# Substitutions in a nanobody against a Fis family transcriptional regulator

Target, a Fis family transcriptional regulator from Catenovulum: MNKKQIKKTEKQIIEQLTKVCHLALAQIEGFVWLTHKVNYDQLQSSLIVICVFDTQASASQAQLKQQQITLKDWIVEHLKTVNICLNKPDKQIKLDNEQACEKQHQGNWHARISQL

Starting nanobody, numbered sequentially along its chain: QVQLVESGGGLVQAGGSLRLSCAASRRTDDINAMAWFRQAPGKEREFVAKIYIVTGYATYGDSVKGRFTISRDNAEYLVYLQMDSLKPEDTAVYYCAAVRLGYAPGGVGDYNYWGQGTQVTVSS

Folding the sequences together gives this model.
Amino acid sequence: MNKKQIKKTEKQIIEQLTKVCHLALAQIEGFVWLTHKVNYDQLQSSLIVICVFDTQASASQAQLKQQQITLKDWIVEHLKTVNICLNKPDKQIKLDNEQACEKQHQGNWHARISQL
Amino acid sequence: QVQLVESGGGLVQAGGSLRLSCAASRRTDDINAMAWFRQAPGKEREFVAKIYIVTGYATYGDSVKGRFTISRDNAEYLVYLQMDSLKPEDTAVYYCAAVRLGYAPGGVGDYNYWGQGTQVTVSS
């Protein structure tokens, strides 16, 4: 992709994932934020969305309540509105939590996300 | 876009308390976290505390854990840092910072918006 296409696509991803974040903050207990990682040479296979919970316990409870499916569905639906279709949503959408980052990366999310 | 203004800095004796405030502009609906950093003369900027705006979940740097408390007032778009049991080594310029949604709330380089700083001086 050229620089103009990359800037437009990045803006679209942020706008759509911001909408998902607002839904999750309103409806999913313990959810605190989300972010993405992408290689624009392989957009649909490389795009990863990380959904972050405050604690390991709240992330585990979200999985027990199958709220990772709700998050997946919201992310897939919103990205589809900007013509982004994830190749493997179950592998490209990940749950994480602040407690794990504190223990393993001293709270450094940049370091933790770069290992993905 | 988002402007941050710190207040509440000053001179305090060791063992005392101080409360810092950070006011954010009314366009904060895309902010996922706000934080305090500090920088003493000749030292690198150090993480102090962060708070997630919607949930109120907070984390602290090791040097202030148990003595400092970060909190929020969403109705007033304010974040506070209550500093108790102050020590001379807490003397620094304290900066408020914020990170937008879609960015990781990590170290200094990950924060999108910064205040001008407020001086805190703890005398022995």

All structures and binding effects here are computed predictions rather than measurements.

## Candidate 1: Y52F and Y57N

Do Y52F and Y57N, both in the binder's CDR2, favour or disfavour complex formation?

Prediction: Strongly disfavoured. In the starting design, Tyr52 packs against the target's Val32, Trp33 and Glu98, hydrogen bonding to the latter two, while Tyr57 rests on the target's Asp54 and Glu98. The pair removes a hydroxyl at 52 and a ring at 57, and no reliable pose emerges. Either loss could be responsible.

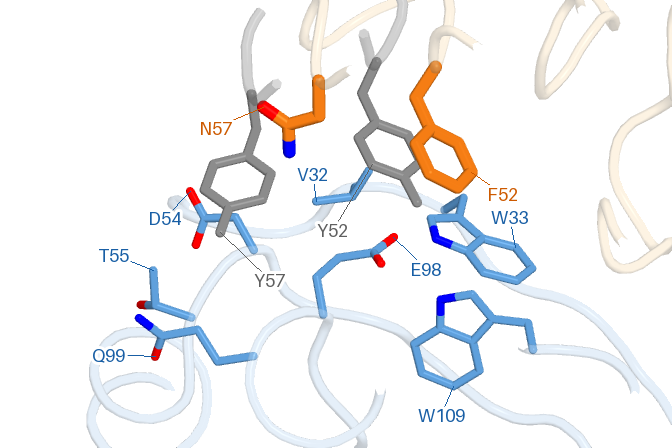
Y52F and Y57N near target Val32, Trp33, Asp54 and Glu98, with old side chains gray, new ones orange and target residues blue. Here and below, any dashes link polar atoms that lie close in one sampled model; the text goes by what most predictions agree on, which may be fewer bonds.

## Candidate 2: Y52K

Is Y52K bad news for binding?

Prediction: Yes, very bad news. Lysine could in principle pair with the target's Glu98, but the model cannot place this binder with confidence. A flexible, charged chain is probably a poor replacement for a ring beside the target's Val32 and Trp33.

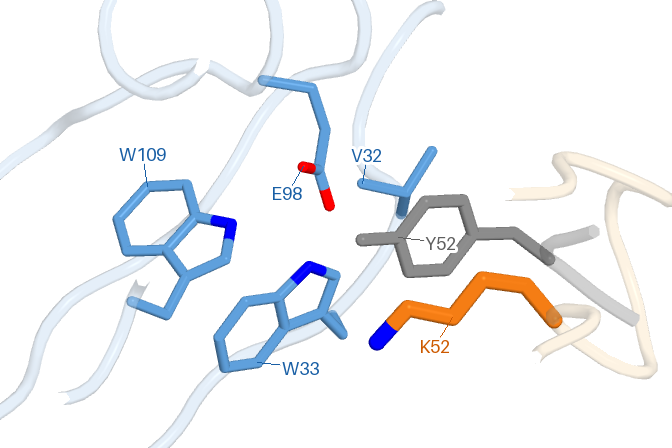
Y52K with target Val32, Trp33 and Glu98.

## Candidate 3: N32L

Is N32L, in CDR1, a gain, a loss or neutral for binding?

Prediction: A gain. Like the asparagine before it, Leu32 lies against the target's Trp33, and a hydrocarbon side chain plausibly suits that ring better than a polar amide. Elsewhere, the binder's Asp110 gains packing and a hydrogen bond with the target's His110. This candidate becomes the running best.

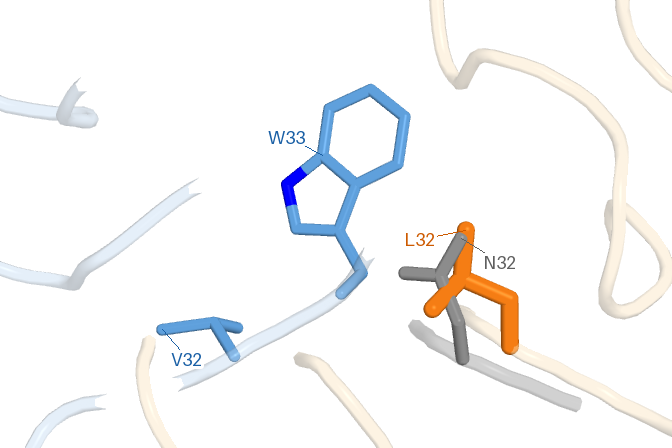
N32L with target Val32 and Trp33.

## Candidate 4: Y103R and A104L

With Y103R and A104L in CDR3, is the binder stronger or weaker than the running best?

Prediction: Weaker. Tyr103 packs on the target's helical Ile14, whereas arginine only grazes target Thr35. Position 104 trades alanine's contact with target Trp33 for leucine's with Thr35, Trp109, His110 and Ile113. The wider reach does not rescue the pair, though neither substitution can be blamed individually.

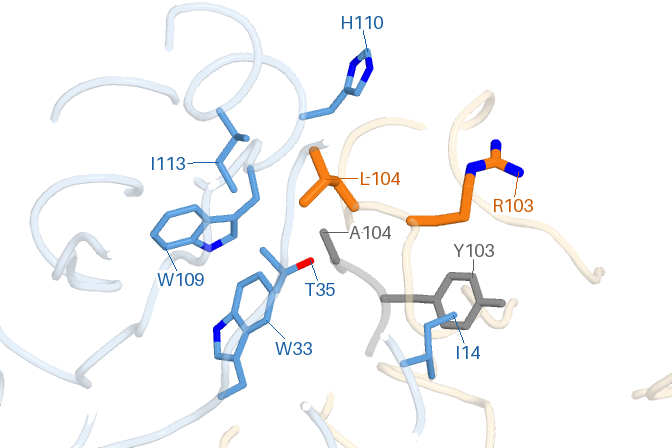
Y103R and A104L with target Ile14, Trp33, Thr35, Trp109, His110 and Ile113.

## Candidate 5: Y52R

Would dropping Y52R from the panel mean missing a better binder?

Prediction: No, binding declines sharply. Tyrosine's packing and hydrogen bonds around the target's Trp33 and Glu98 give way to an uncertain pose. As with lysine, a nearby acid seems insufficient to make a positive charge welcome here.

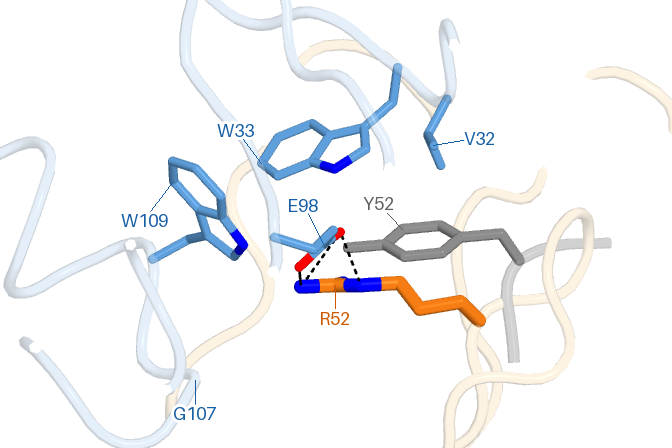
Y52R with target Val32, Trp33 and Glu98.

## Candidate 6: Y57N

Is complex formation favoured or disfavoured by Y57N alone?

Prediction: Heavily disfavoured. Tyr57 packs on the target's Asp54 and Glu98, but the shorter asparagine merely brushes target Val32 and Asp54, suggesting that the ring supplies needed surface. The binder's Asp110 also loses hold of target His110. Y57N could therefore account for candidate 1, leaving the effect of Y52F unresolved.

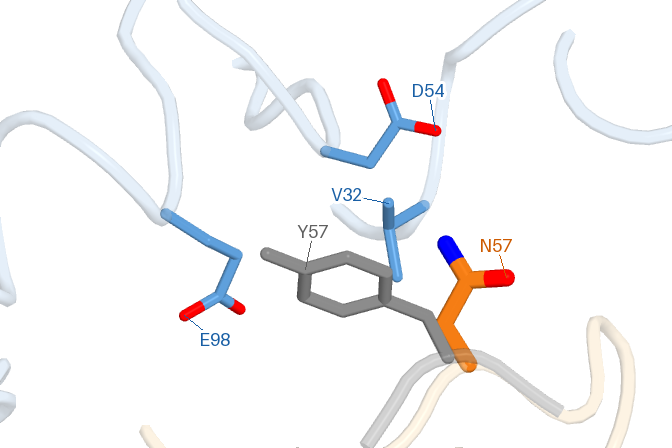
Y57N with target Val32, Asp54 and Glu98.

## Candidate 7: P105V

Does P105V, in CDR3, spell trouble for binding?

Prediction: Yes, serious trouble. Pro105 sits against the target's Trp33 and Trp109, and with valine there is no dependable pose. Valine is also small and hydrophobic, so what matters may be proline's ring, which restrains the backbone and stacks well on aromatic side chains.

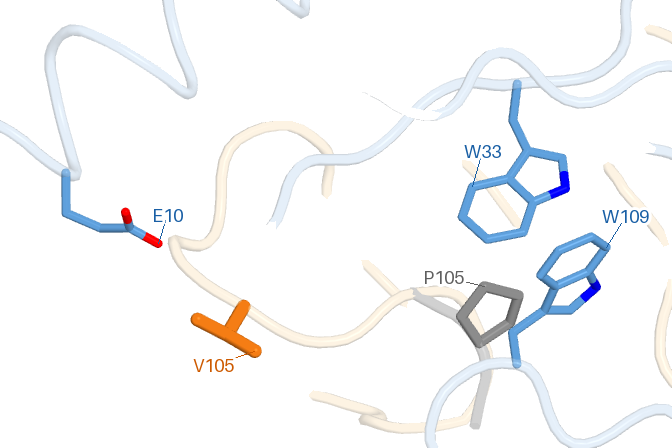
P105V, laid onto the earlier design's pose, with target Trp33 and Trp109.

## Candidate 8: G107Y

How should G107Y, in CDR3, be labelled for binding: gain, loss or neutral?

Prediction: A large loss. The binder's Gly107 only skims the target's Asn108. Tyrosine reaches target His110, but the pose shifts, separating the binder's Pro105 from target Trp109 and its Asp110 from His110. The bulky ring appears to make its contact at its neighbours' expense.

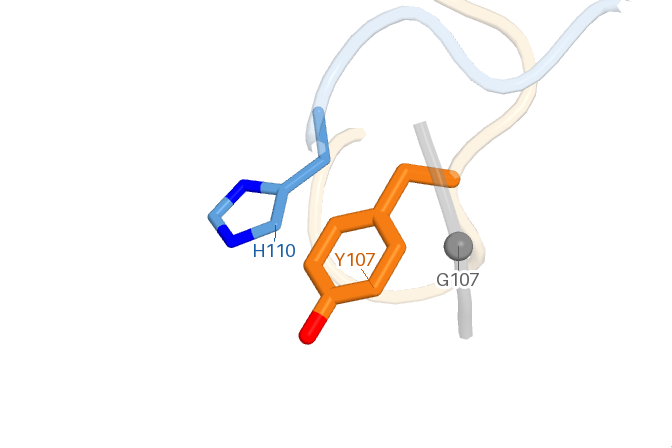
G107Y with target His110.

## Candidate 9: Y103S and D110Q

Do Y103S and D110Q, both in CDR3, make a stronger or weaker binder than the running best?

Prediction: Stronger. Position 103 gives up tyrosine's packing on target Ile14, and serine's backbone hydrogen bonds to Thr35 in the target's strand. Gln110 keeps aspartate's packing and hydrogen bond with target His110, while the binder's Pro105 gains a backbone-to-backbone bond to that histidine. The loop may be settling closer to the target, but the credit cannot be divided. Both substitutions join N32L in the running best.

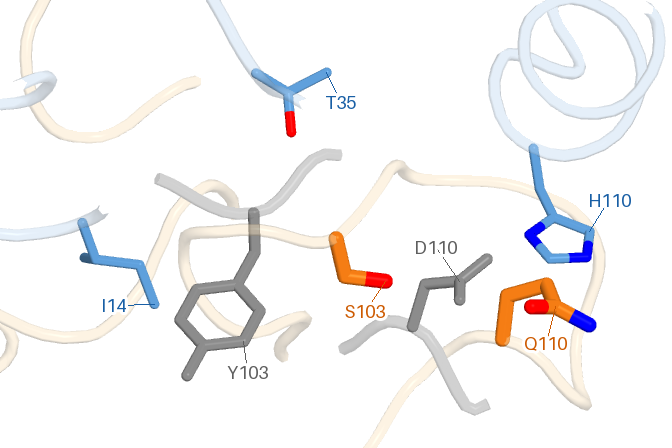
Y103S and D110Q with target Ile14, Thr35 and His110.

## Candidate 10: Y52G

If Y52G were left off the panel, would a better binder be overlooked?

Prediction: No, binding falls steeply. Glycine removes the side chain that meets the target's Val32, Trp33 and Glu98, and the model finds no convincing pose. The likely costs are an unfilled space and a floppier CDR2.

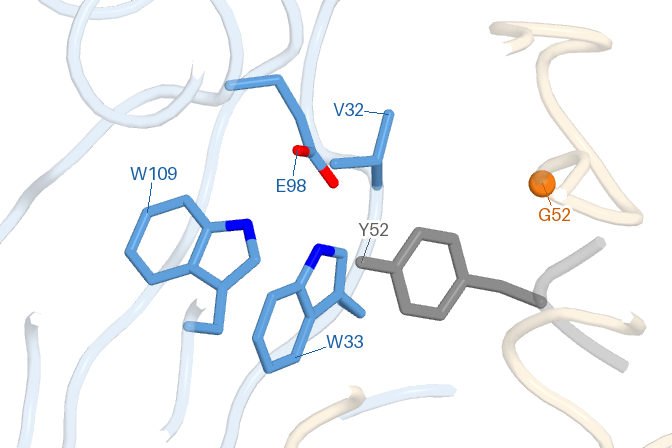
Y52G with target Val32, Trp33 and Glu98.

## Candidate 11: L101W

Does L101W, in CDR3, favour or disfavour the complex?

Prediction: Strongly favoured. In the running best, Leu101 packs only on the target's Ile14. Tryptophan spans Ile14 and Leu17 on the helix and Leu34, Thr35 and His36 on the strand, so its broad ring probably fills a space that leucine cannot.

The rest of the interface adjusts. The binder's Leu32 gains contact with target Thr35, its Val54 with Thr18, and its Tyr57 with Trp33. Its Tyr52 loses the packing on target Val32 and the hydrogen bonds to Trp33 and Glu98. L101W is carried forward into the running best.

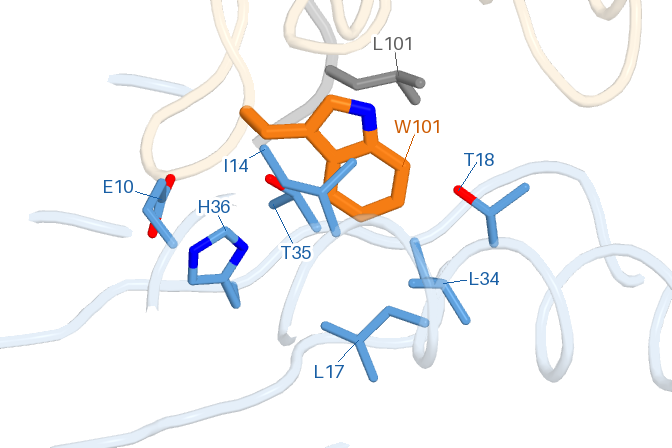
L101W with target Ile14, Leu17, Leu34, Thr35 and His36.

## Candidate 12: G107Q and Q110T

Are G107Q and Q110T together bad news for binding?

Prediction: No, neither good nor bad. The binder's Gln107 skims target Asn108 as glycine does, and Thr110 preserves the packing on target His110, although the binder's Leu32 slips off target Trp33. Position 107 evidently need not be glycine, at least in this setting. The running best stands.

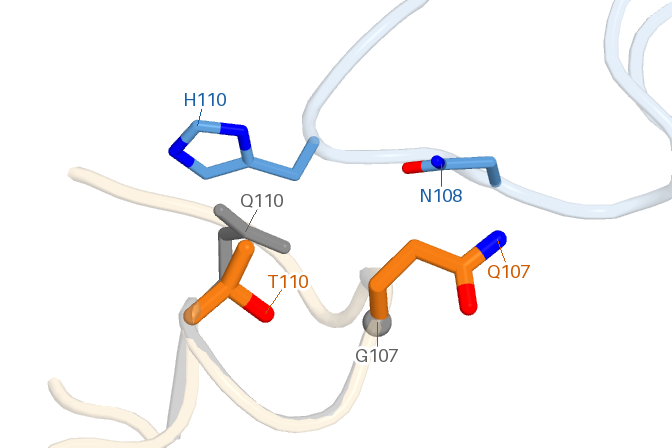
G107Q and Q110T with target Asn108 and His110.

## Candidate 13: Y57F

Does Y57F count as a gain, a loss or neutral for binding?

Prediction: Neutral. Phenylalanine packs on the target's Val32, Trp33 and Glu98 just as tyrosine does. Set beside Y57N, this suggests that the ring does the work and the hydroxyl is dispensable. The running best keeps tyrosine.

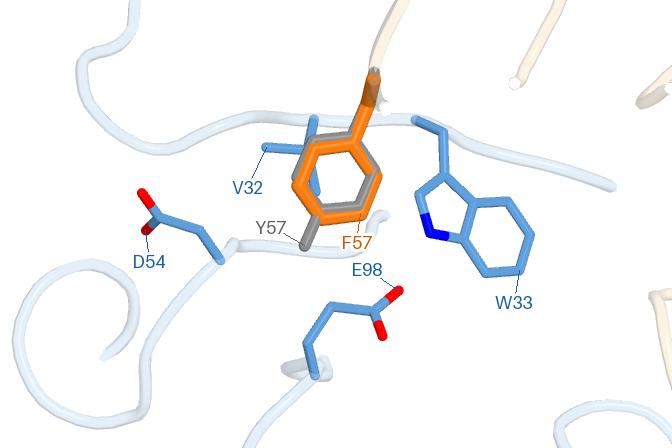
Y57F with target Val32, Trp33 and Glu98.

## Candidate 14: K50Q and G102N

Is the variant with K50Q in CDR2 and G102N in CDR3 stronger or weaker than the running best?

Prediction: Neither, about on par. Lys50, salt-bridged to target Glu98 in the starting design, by now only grazes the target's Gly107 and Trp109, and glutamine makes no lasting contact. Gly102 lightly touches the target around Thr35, whereas asparagine packs on His36 and hydrogen bonds to it and to the Val38 backbone.

The binder's Ser103 and Gln110 also gain hydrogen bonds, to target His36 and His110 respectively. The contacts do not explain why these additions bring no predicted benefit, and the pair is not retained.

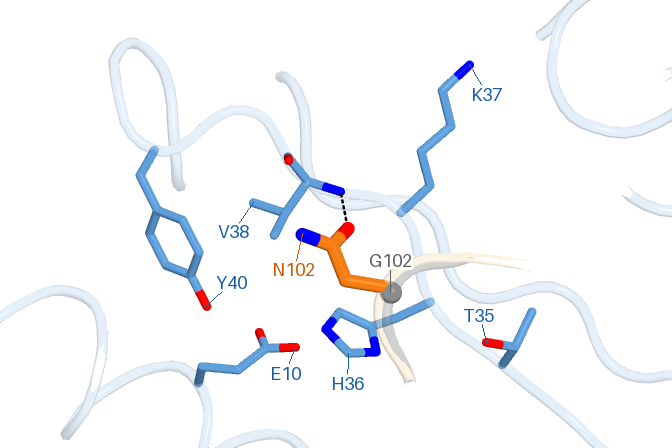
G102N with target Thr35, His36, Lys37 and Val38.

## Candidate 15: D30E

Would setting aside D30E, in CDR1, mean passing over a better binder?

Prediction: No, it binds about the same. Aspartate and glutamate both make only glancing contact with the target's Ile14. Lengthening an acid at the rim of the interface seems to matter little.

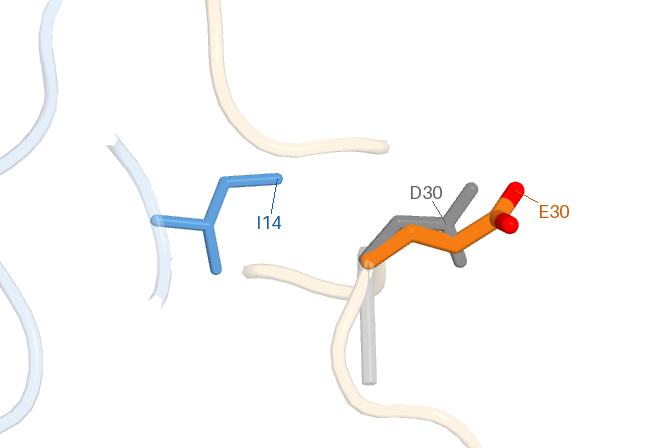
D30E with target Ile14.

## Candidate 16: Y52L

Is formation of the complex helped or hindered by Y52L?

Prediction: Neither, it is essentially unaffected. Since L101W, Tyr52 simply packs on the target's Trp33, and leucine does likewise, though the binder's Leu32 loses contact with that ring. With the hydroxyl's bonds already gone, hydrophobic bulk may be enough. Leucine might not have served in the earlier designs, and the running best keeps Tyr52.

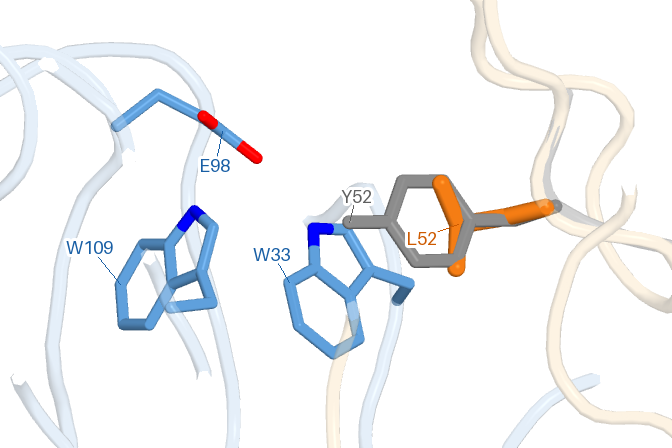
Y52L with target Trp33, Glu98 and Trp109.

## Candidate 17: Y57R and G106S

Is combining Y57R in CDR2 with G106S in CDR3 bad news for binding?

Prediction: Yes, very much so. Arg57 keeps tyrosine's contact with target Val32 and hydrogen bonds to the Phe31 backbone, but abandons Trp33 and Glu98. Where Gly106 only brushes the target, serine hydrogen bonds to Asn108 and the backbone of Trp109 and His110.

The binder's Tyr52 and Gly102 recover bonds to the target's strand, yet its Ser103, Ala104 and Pro105 lose contacts with target Thr35, Ile113 and Trp109 respectively. Losing the ring at 57 fits the Y57N result, but G106S may contribute too.

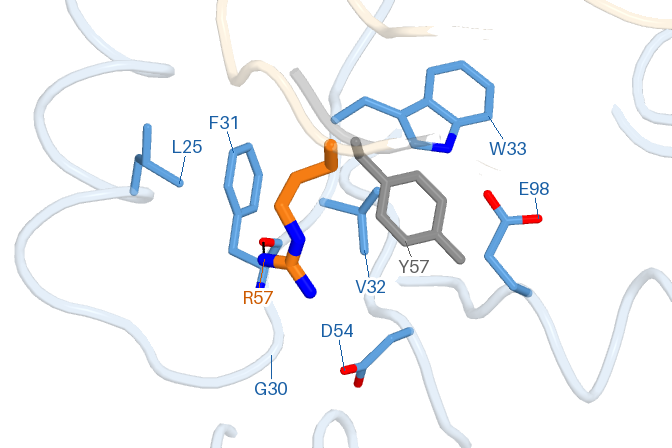
Y57R with target Phe31, Val32, Trp33 and Glu98.

## Candidate 18: W101Y

Gain, loss or neutral: what does W101Y do to binding?

Prediction: Neutral. Tyrosine keeps tryptophan's contacts with the target's Ile14, Thr35 and His36 but misses Leu17 and Leu34. The binder's Ala104 moves from target Ile113 to His110, and its Ser103 loses the bond to Thr35. An aromatic ring bridging helix and strand appears to suffice without the full reach. Trp101 stays in the running best.

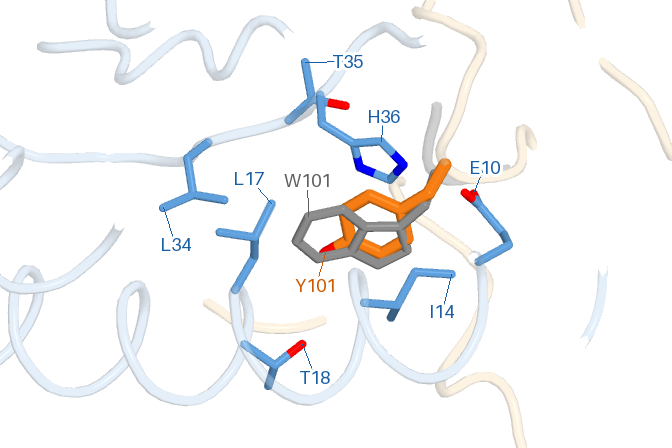
W101Y with target Ile14, Leu17, Leu34, Thr35 and His36.

## Candidate 19: Y52K and Q110L

Do Y52K and Q110L give a stronger or weaker binder than the running best?

Prediction: Much weaker. Lys52 still packs on target Trp33, and Leu110 on target His110. However, the binder's Tyr57 leaves Trp33, and its Ser103 and Pro105 lose their backbone bonds to target Thr35 and His110. Lysine is a plausible culprit given candidate 2, but Q110L is never tested alone.

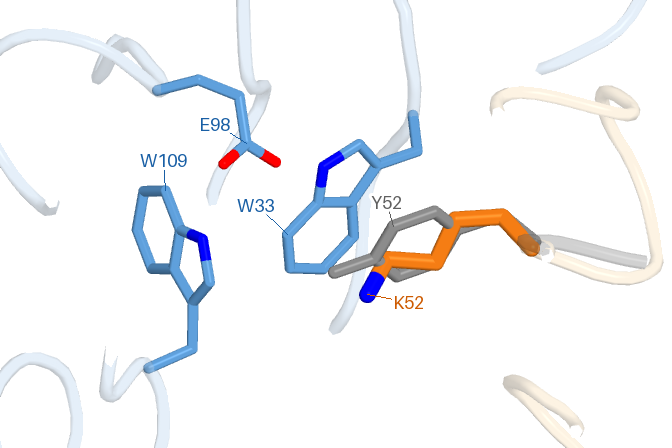
Y52K with target Trp33, Glu98 and Trp109.

## The overall best design

Candidate 11, carrying N32L, L101W, Y103S and D110Q, is the overall best. It is predicted to bind far better than the starting nanobody, with a confidently modelled interface.

Its sequence: QVQLVESGGGLVQAGGSLRLSCAASRRTDDILAMAWFRQAPGKEREFVAKIYIVTGYATYGDSVKGRFTISRDNAEYLVYLQMDSLKPEDTAVYYCAAVRWGSAPGGVGQYNYWGQGTQVTVSS

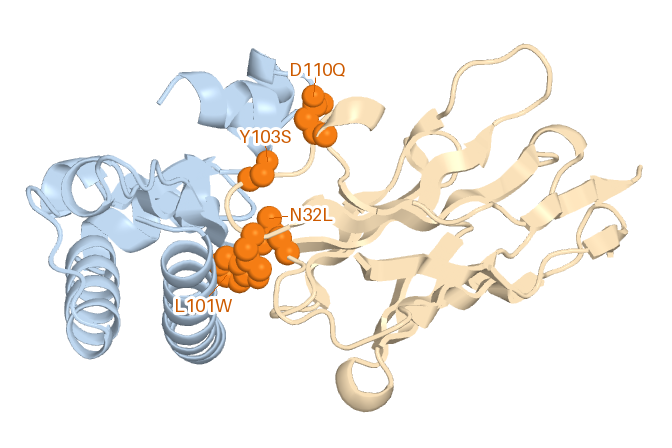
The whole final complex, with the target pale blue, the binder pale orange and side chains that differ from the start as orange spheres.

## What this target wants from a binder

The predictions favour a large aromatic at binder position 101, tryptophan or tyrosine, bridging the target's Ile14 helix and the strand around Thr35. Around the target's Trp33 they favour hydrophobic cover: leucine at binder position 32, tyrosine or phenylalanine at 57, and tyrosine at 52, where leucine also serves with Trp101 present.

Further along CDR3, they favour keeping Pro105, whose backbone bonds to the target's Trp109 and His110. Ser103 and Gln110 help as a pair, and threonine at 110 is tolerated alongside Gln107.

The substitutions to avoid are lysine, arginine or glycine at binder position 52, asparagine at 57, valine at 105 and tyrosine at 107. Y57R with G106S, and Y103R with A104L, are disfavoured as pairs. Extra hydrogen bonds alone do not guarantee better predicted binding, so a new contact is best judged by what happens to the packing around it.